A binder for this target, known only as a conserved domain protein, had to recognize a surface pieced together from helices, strands and loops. Exposed glycines offered little but backbone, greasy side chains offered patches to cover, and acidic residues lay among them. The problem was to shield the nonpolar parts without leaving polar groups unpartnered.

Target sequence: MAFSYKPLFKLLVDRSMKKTDLIKEIGFSSATLAKLGKGEPISGENMGKLCAYFHCQPGDLVIFVEE

The starting nanobody: EVQLVESGGGLVQAGDSLRLSCTASGRTSGIFFAAWFRQAPGKEREFVSVIFLSDGRGDYADSVRGRFSISADSAKNTVYLQMNSLKPEDTAVYYCAVWDFSSGGGRSFESMFGHWGQGTQVTVSS

Residues are numbered sequentially along each chain, without an antibody numbering scheme. All structures were predicted, and every change in binding was computed from them rather than measured. Each step was compared with the working design, the most favorable one up to that point.

The first step was D100->K, a charge reversal at a CDR3 residue that only grazed the target's G44. This probably left the binder holding the target less tightly, and it was dropped. No reliable pose emerged. So faint an original contact did not explain the loss, though a long, positive side chain may have disturbed the loop itself.

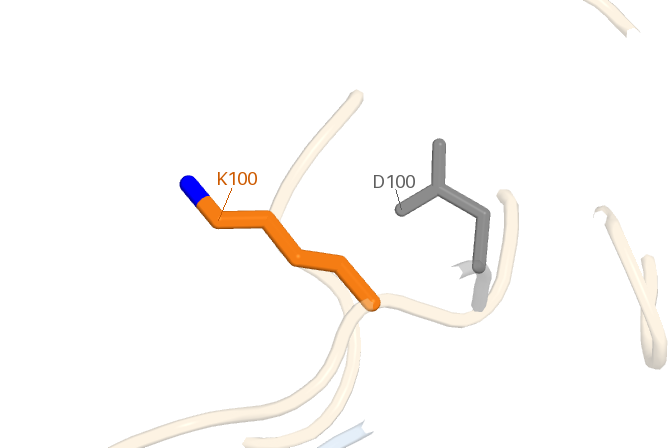
D100->K laid onto the earlier design's pose, with the old side chain gray, the new one orange, and no target residue (blue in the close-ups) near enough to draw. Only one of the repeated predictions is pictured each time, with dashes for its possible hydrogen bonds; a bond that most other predictions lack is treated as absent in the text.

Next came F32->Y in CDR1 together with F109->W in CDR3. F32 had rested on the target's G44, M47 and P58, and F109 on its M1, A2, F3 and F64. Predicted binding moved upward, and both changes entered the working design. Y32 kept the old packing and added a hydrogen bond to the backbone of G44. W109 lay against the target's A2, F3, Y5, E40 and P41 and hydrogen-bonded to the backbone of G39, while the binder's V50 and F52 shifted from F64 to F3. Each new ring combined a broad face with a hydrogen-bond donor, but this step could not divide the credit.

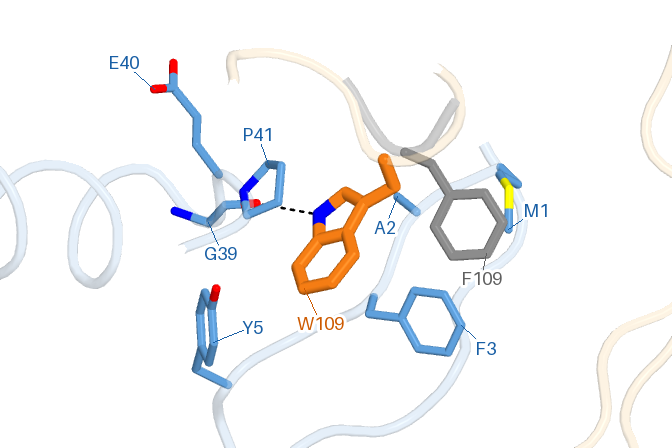
F109->W with target residues M1, A2, F3, Y5, G39, E40 and P41.

Y32->T and D100->T were then tried together, replacing the tyrosine on the target's G44, M47 and P58 and the aspartate near G44. In the model, the pair left the binder no better or worse at binding, and it was not adopted. T32 reached only P58, and T100 still just skimmed G44. The binder's W99 picked up G44 and its F101 picked up M47 and G48, which may have compensated for the missing ring.

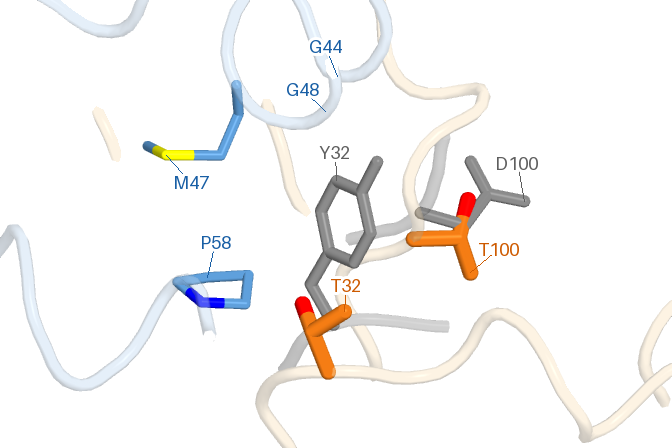
Y32->T and D100->T with target residues G44, M47, G48 and P58.

F101->L altered a CDR3 residue that leaned on the target's E45 and shared a backbone-to-backbone hydrogen bond with it. The variant was likely on par with the working design, which kept phenylalanine. Leucine lost the packing but preserved the bond, suggesting that the main chain mattered more than the ring at this stage.

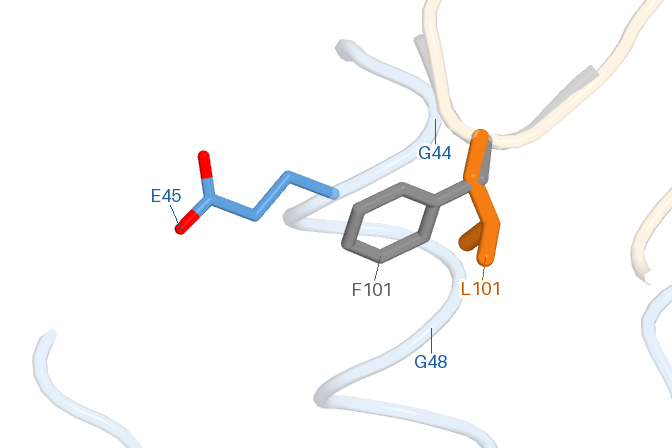
F101->L with target residues G44, E45 and G48.

W109->H put a smaller ring in place of the indole that spanned the target's A2, F3, Y5, E40 and P41 and bonded to G39. This was predicted to hinder binding severely, and tryptophan stayed. The model could not place the variant with confidence. Histidine can also donate a hydrogen bond, but it presumably lacked the reach and nonpolar area that this patch required.

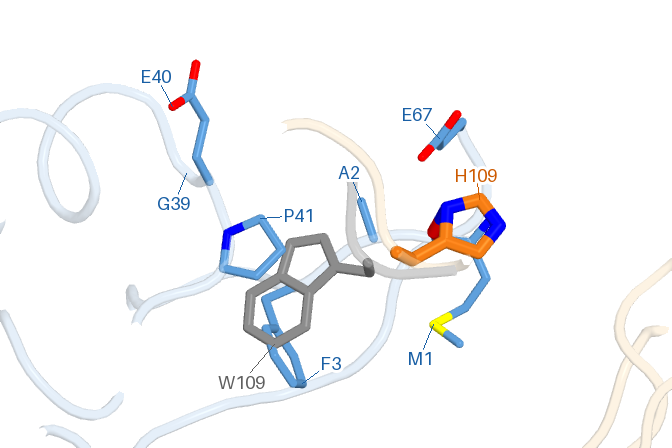
W109->H with target residues M1, A2, F3, G39, E40, P41 and E67.

Y32->I exchanged the ring lying on the target's G44, M47 and P58, along with its bond to G44, for a branched aliphatic group. It was expected to lower affinity and was set aside. No dependable pose was found. Since threonine, also branched, had been tolerated alongside D100->T, neither branching nor loss of the ring was a sufficient explanation.

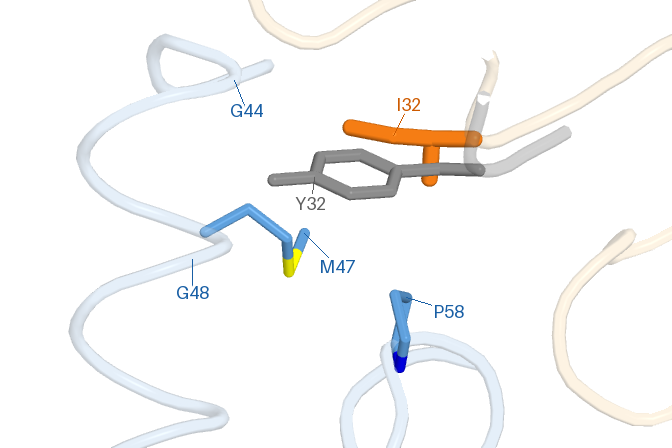
Y32->I with target residues G44, M47, G48 and P58.

R57->G removed the CDR2 side chain that hydrogen-bonded to the backbone of the target's G59. The binder probably held the target far less tightly, so arginine remained. The pose became uncertain. Glycine would both forfeit a long donor able to reach exposed backbone and make the loop more flexible, and either could have contributed.

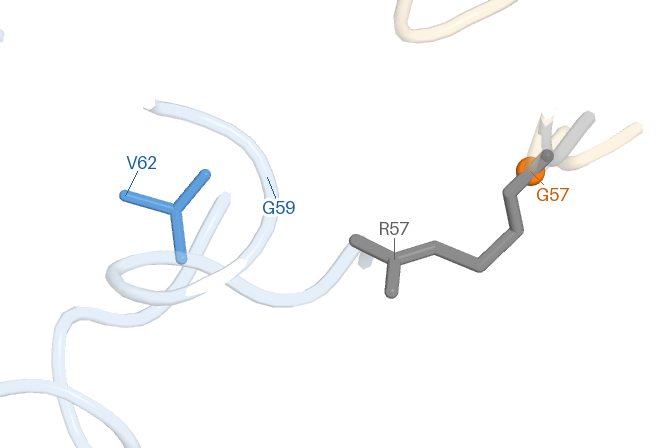
R57->G laid onto the earlier design's pose, with target residues G59 and V62.

Nearby in CDR2, S54->N enlarged a residue that sat against the target's Q57. Predicted binding moved in neither direction, and serine was retained. Asparagine made the same contact, as though either small polar group suited this spot.

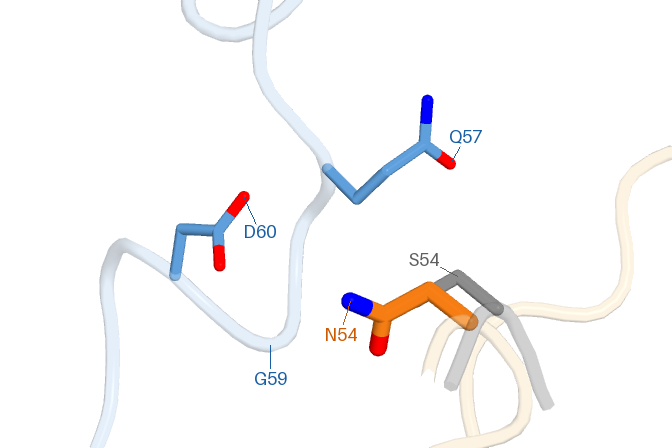
S54->N with target residues Q57, G59 and D60.

D59->H changed the CDR2 aspartate that lay against the target's F64. In the model it left the binder better at binding, and it joined the working design. Histidine kept that contact, while the binder's V50 regained F64 and its F33 reached the target's G59. A largely neutral ring was plausibly a better neighbor for a phenyl group than a carboxylate, which is costly to shield from water.

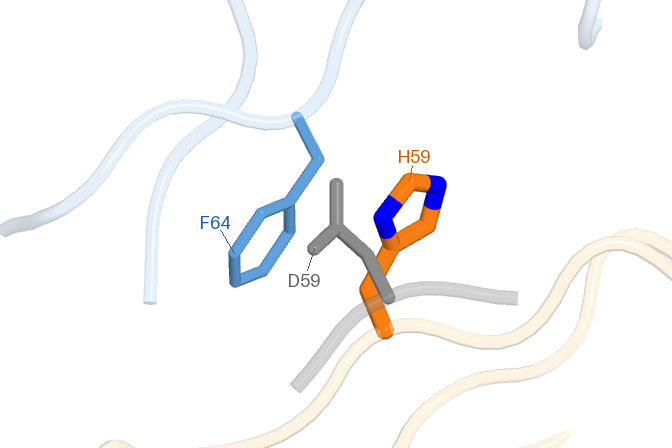
D59->H with target residue F64.

W99->M replaced a bulky CDR3 ring that rested on the target's M47. The result was likely a far better binder and became the working design. M99 itself made no lasting contact with the target. Instead, the binder's F101 settled onto G44, M47 and G48, while its Y32 gave up M47 and G44, hydrogen bond included. The slimmer side chain seems to have made room for a neighbor to fit the target's helix more closely.

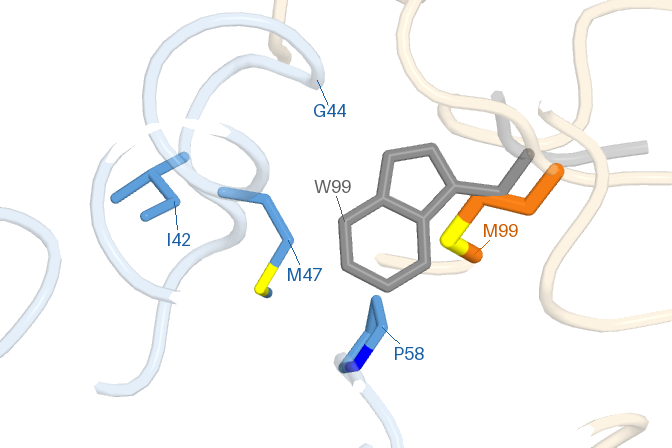
W99->M with target residues I42, G44, M47 and P58.

H59->M put a flexible chain in place of the binder's ring beside the target's F64. It was predicted to hinder binding greatly, and histidine was kept. Methionine still touched F64, so the contacts did not account for the loss. With both aspartate and methionine faring worse, histidine's flat shape or particular polarity may have mattered more than greasiness.

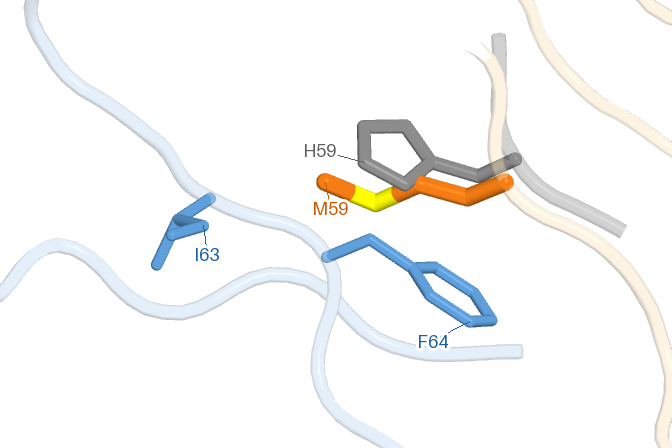
H59->M with target residues I63 and F64.

W109->F restored the original residue where tryptophan covered the target's A2, F3, Y5, E40 and P41 and bonded to G39. Affinity was expected to fall sharply, and the reversal was rejected. Phenylalanine returned to M1, F3 and F64 without the hydrogen bond, and the binder's V50 and F52 lost F3. This isolated the value of W109 in the working design. Histidine had offered a donor and phenylalanine a nonpolar face, but the site apparently wanted both in one large ring.

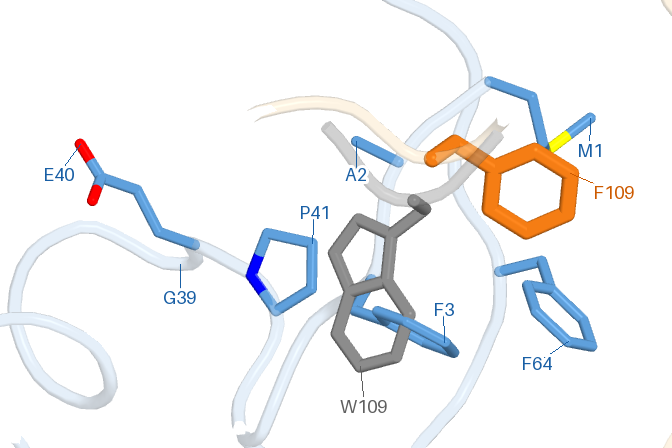
W109->F with target residues M1, A2, F3, G39, E40, P41 and F64.

F113->L changed a CDR3 residue that now lay on the target's M1. It probably left the binder gripping much less tightly and was discarded. Leucine still touched M1, but the binder's F33 lost the target's P58, G59 and V62. New contacts, including a salt bridge from the binder's R57 to the target's D60, did not compensate. The ring may have been supporting the surrounding binding surface.

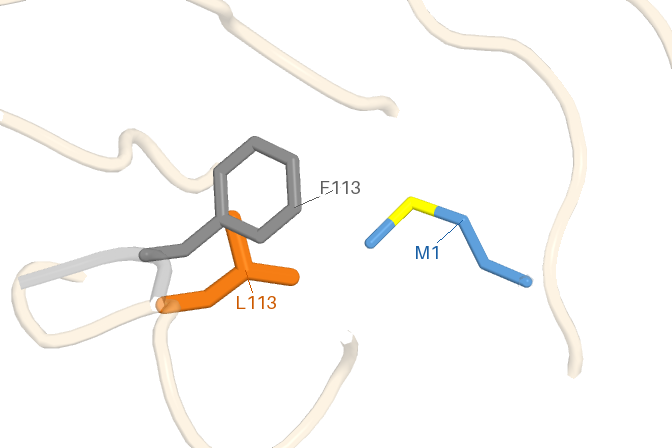
F113->L with target residue M1.

F113->P tested the same phenylalanine on the target's M1. Predicted binding went steeply downward, and F113 stayed. No credible pose was obtained. Like leucine, proline lacked the aromatic bulk, and its constrained backbone could also have distorted the end of CDR3.

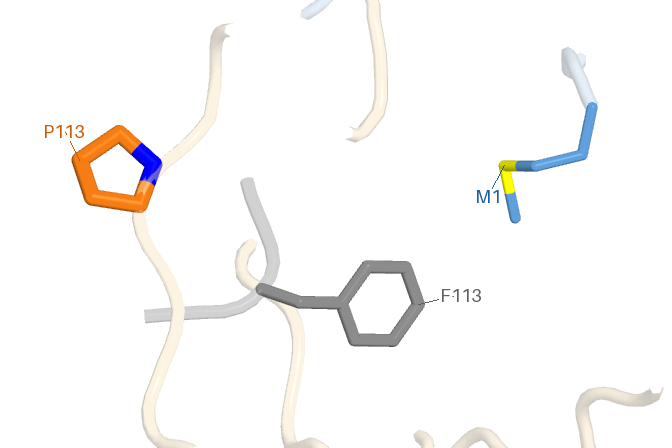
F113->P laid onto the earlier design's pose, with target residue M1.

S103->R lengthened a CDR3 residue whose backbone hydrogen-bonded to that of the target's G44. In the model the binder became much worse at binding, and serine was kept. Arginine only brushed S43 and G44. The bond disappeared, as did the binder's F101 bond to E45 and its packing on G48. Backbone pairing demands a close approach, which the large side chain probably prevented.

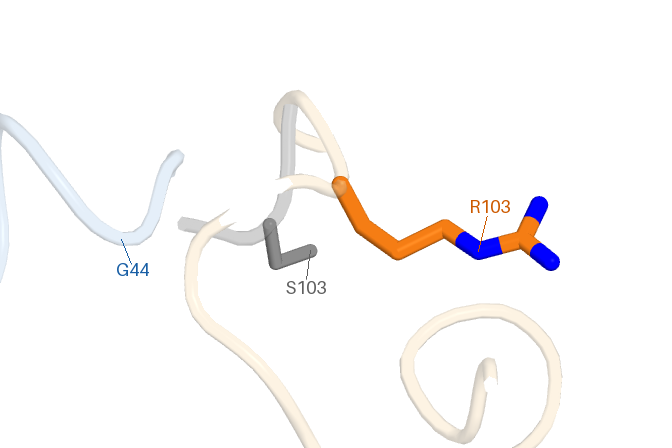
S103->R with target residue G44.

R107->G stripped the side chain from a CDR3 residue that scarcely reached the target's E40 and P41. The variant was likely the equal of the working design and was not taken up. Glycine made the same glancing contact, so arginine had apparently gained little from the nearby acid.

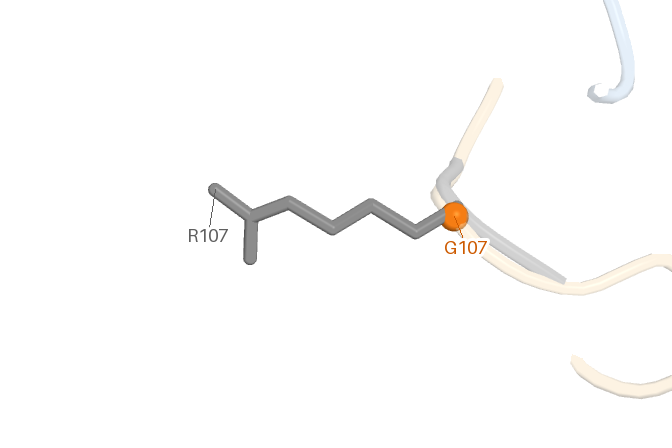
R107->G, with no target residue near enough to draw.

Y32->F removed the hydroxyl from a binder residue that by now touched only the target's P58. The change was computed to be neutral for binding, and tyrosine remained. Phenylalanine covered P58 too. The hydroxyl's bond had already vanished with W99->M, which probably left little to lose.

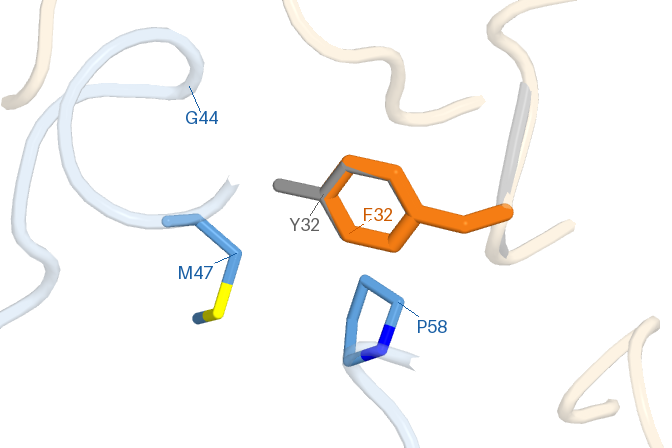
Y32->F with target residues G44, M47 and P58.

Y32->E was combined with S108->G, altering the binder's contact with the target's P58 and a CDR3 serine on the fringe of P41. The pair was expected to lower affinity greatly and was dropped. The model gave no trustworthy pose. A charge beside a nonpolar patch or a looser CDR3 could have been responsible, and the two could not be separated.

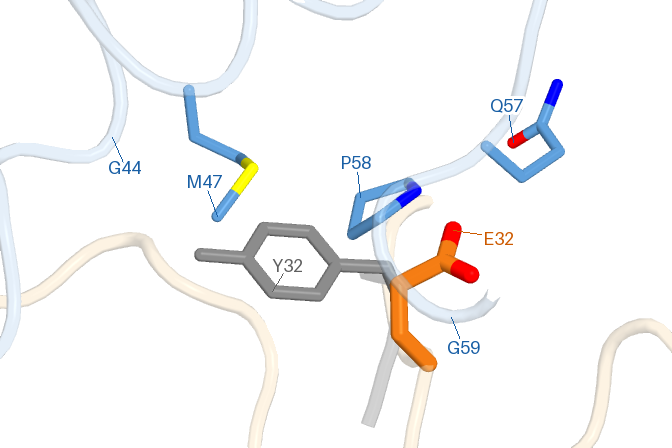
Y32->E with target residues G44, M47, Q57, P58 and G59.

F101->S was paired with R107->F. The binder's F101 had covered the target's G44, M47, G48 and P58 and bonded to E45, while its R107 hardly met E40 and P41. The pair probably loosened binding and was not kept. S101 retained only the backbone bond, F107 remained peripheral, and the binder's Y32 returned to G44 and M47. Lost packing at 101 seemed the likelier cause, though it was not isolated. Leucine had been tolerated there, but it was larger than serine and was tried before W99->M extended the ring's role.

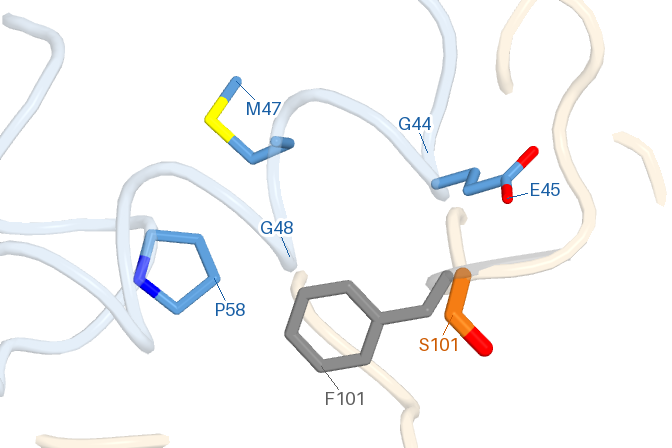
F101->S with target residues G44, E45, M47, G48 and P58.

The best design overall carried F32->Y, D59->H, W99->M and F109->W. It had a confidently modelled interface and was predicted to bind far better than the starting nanobody.

Its sequence: EVQLVESGGGLVQAGDSLRLSCTASGRTSGIYFAAWFRQAPGKEREFVSVIFLSDGRGHYADSVRGRFSISADSAKNTVYLQMNSLKPEDTAVYYCAVMDFSSGGGRSWESMFGHWGQGTQVTVSS

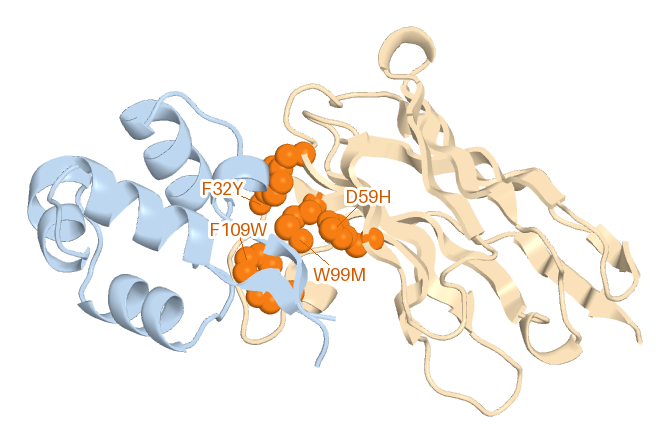
The final complex, with the target pale blue, the binder pale orange and the side chains that differ from the start as orange spheres.

For this target, the predictions favored well-fitted rings supported by hydrogen bonds to exposed backbone. They called for tryptophan at binder position 109, spanning the target's F3, Y5 and P41 and bonding to G39, for histidine at 59 against F64, and for phenylalanine at 113 against M1. The target's helix around G44 and M47 was best served by phenylalanine at 101, methionine rather than tryptophan at 99, and a small residue at 103 that allowed the backbones to pair. Arginine at 57 supplied the bond to the target's G59. Binder positions 54 and 107 appeared more forgiving, and either tyrosine or phenylalanine served at 32.

The predictions argued against smaller rings at 109, leucine or proline at 113, aspartate or methionine at 59, glycine at 57, arginine at 103, lysine at 100 and isoleucine at 32. They did not reward greasiness or bulk alone: each side chain had to suit its own patch and leave its neighbors room to reach theirs.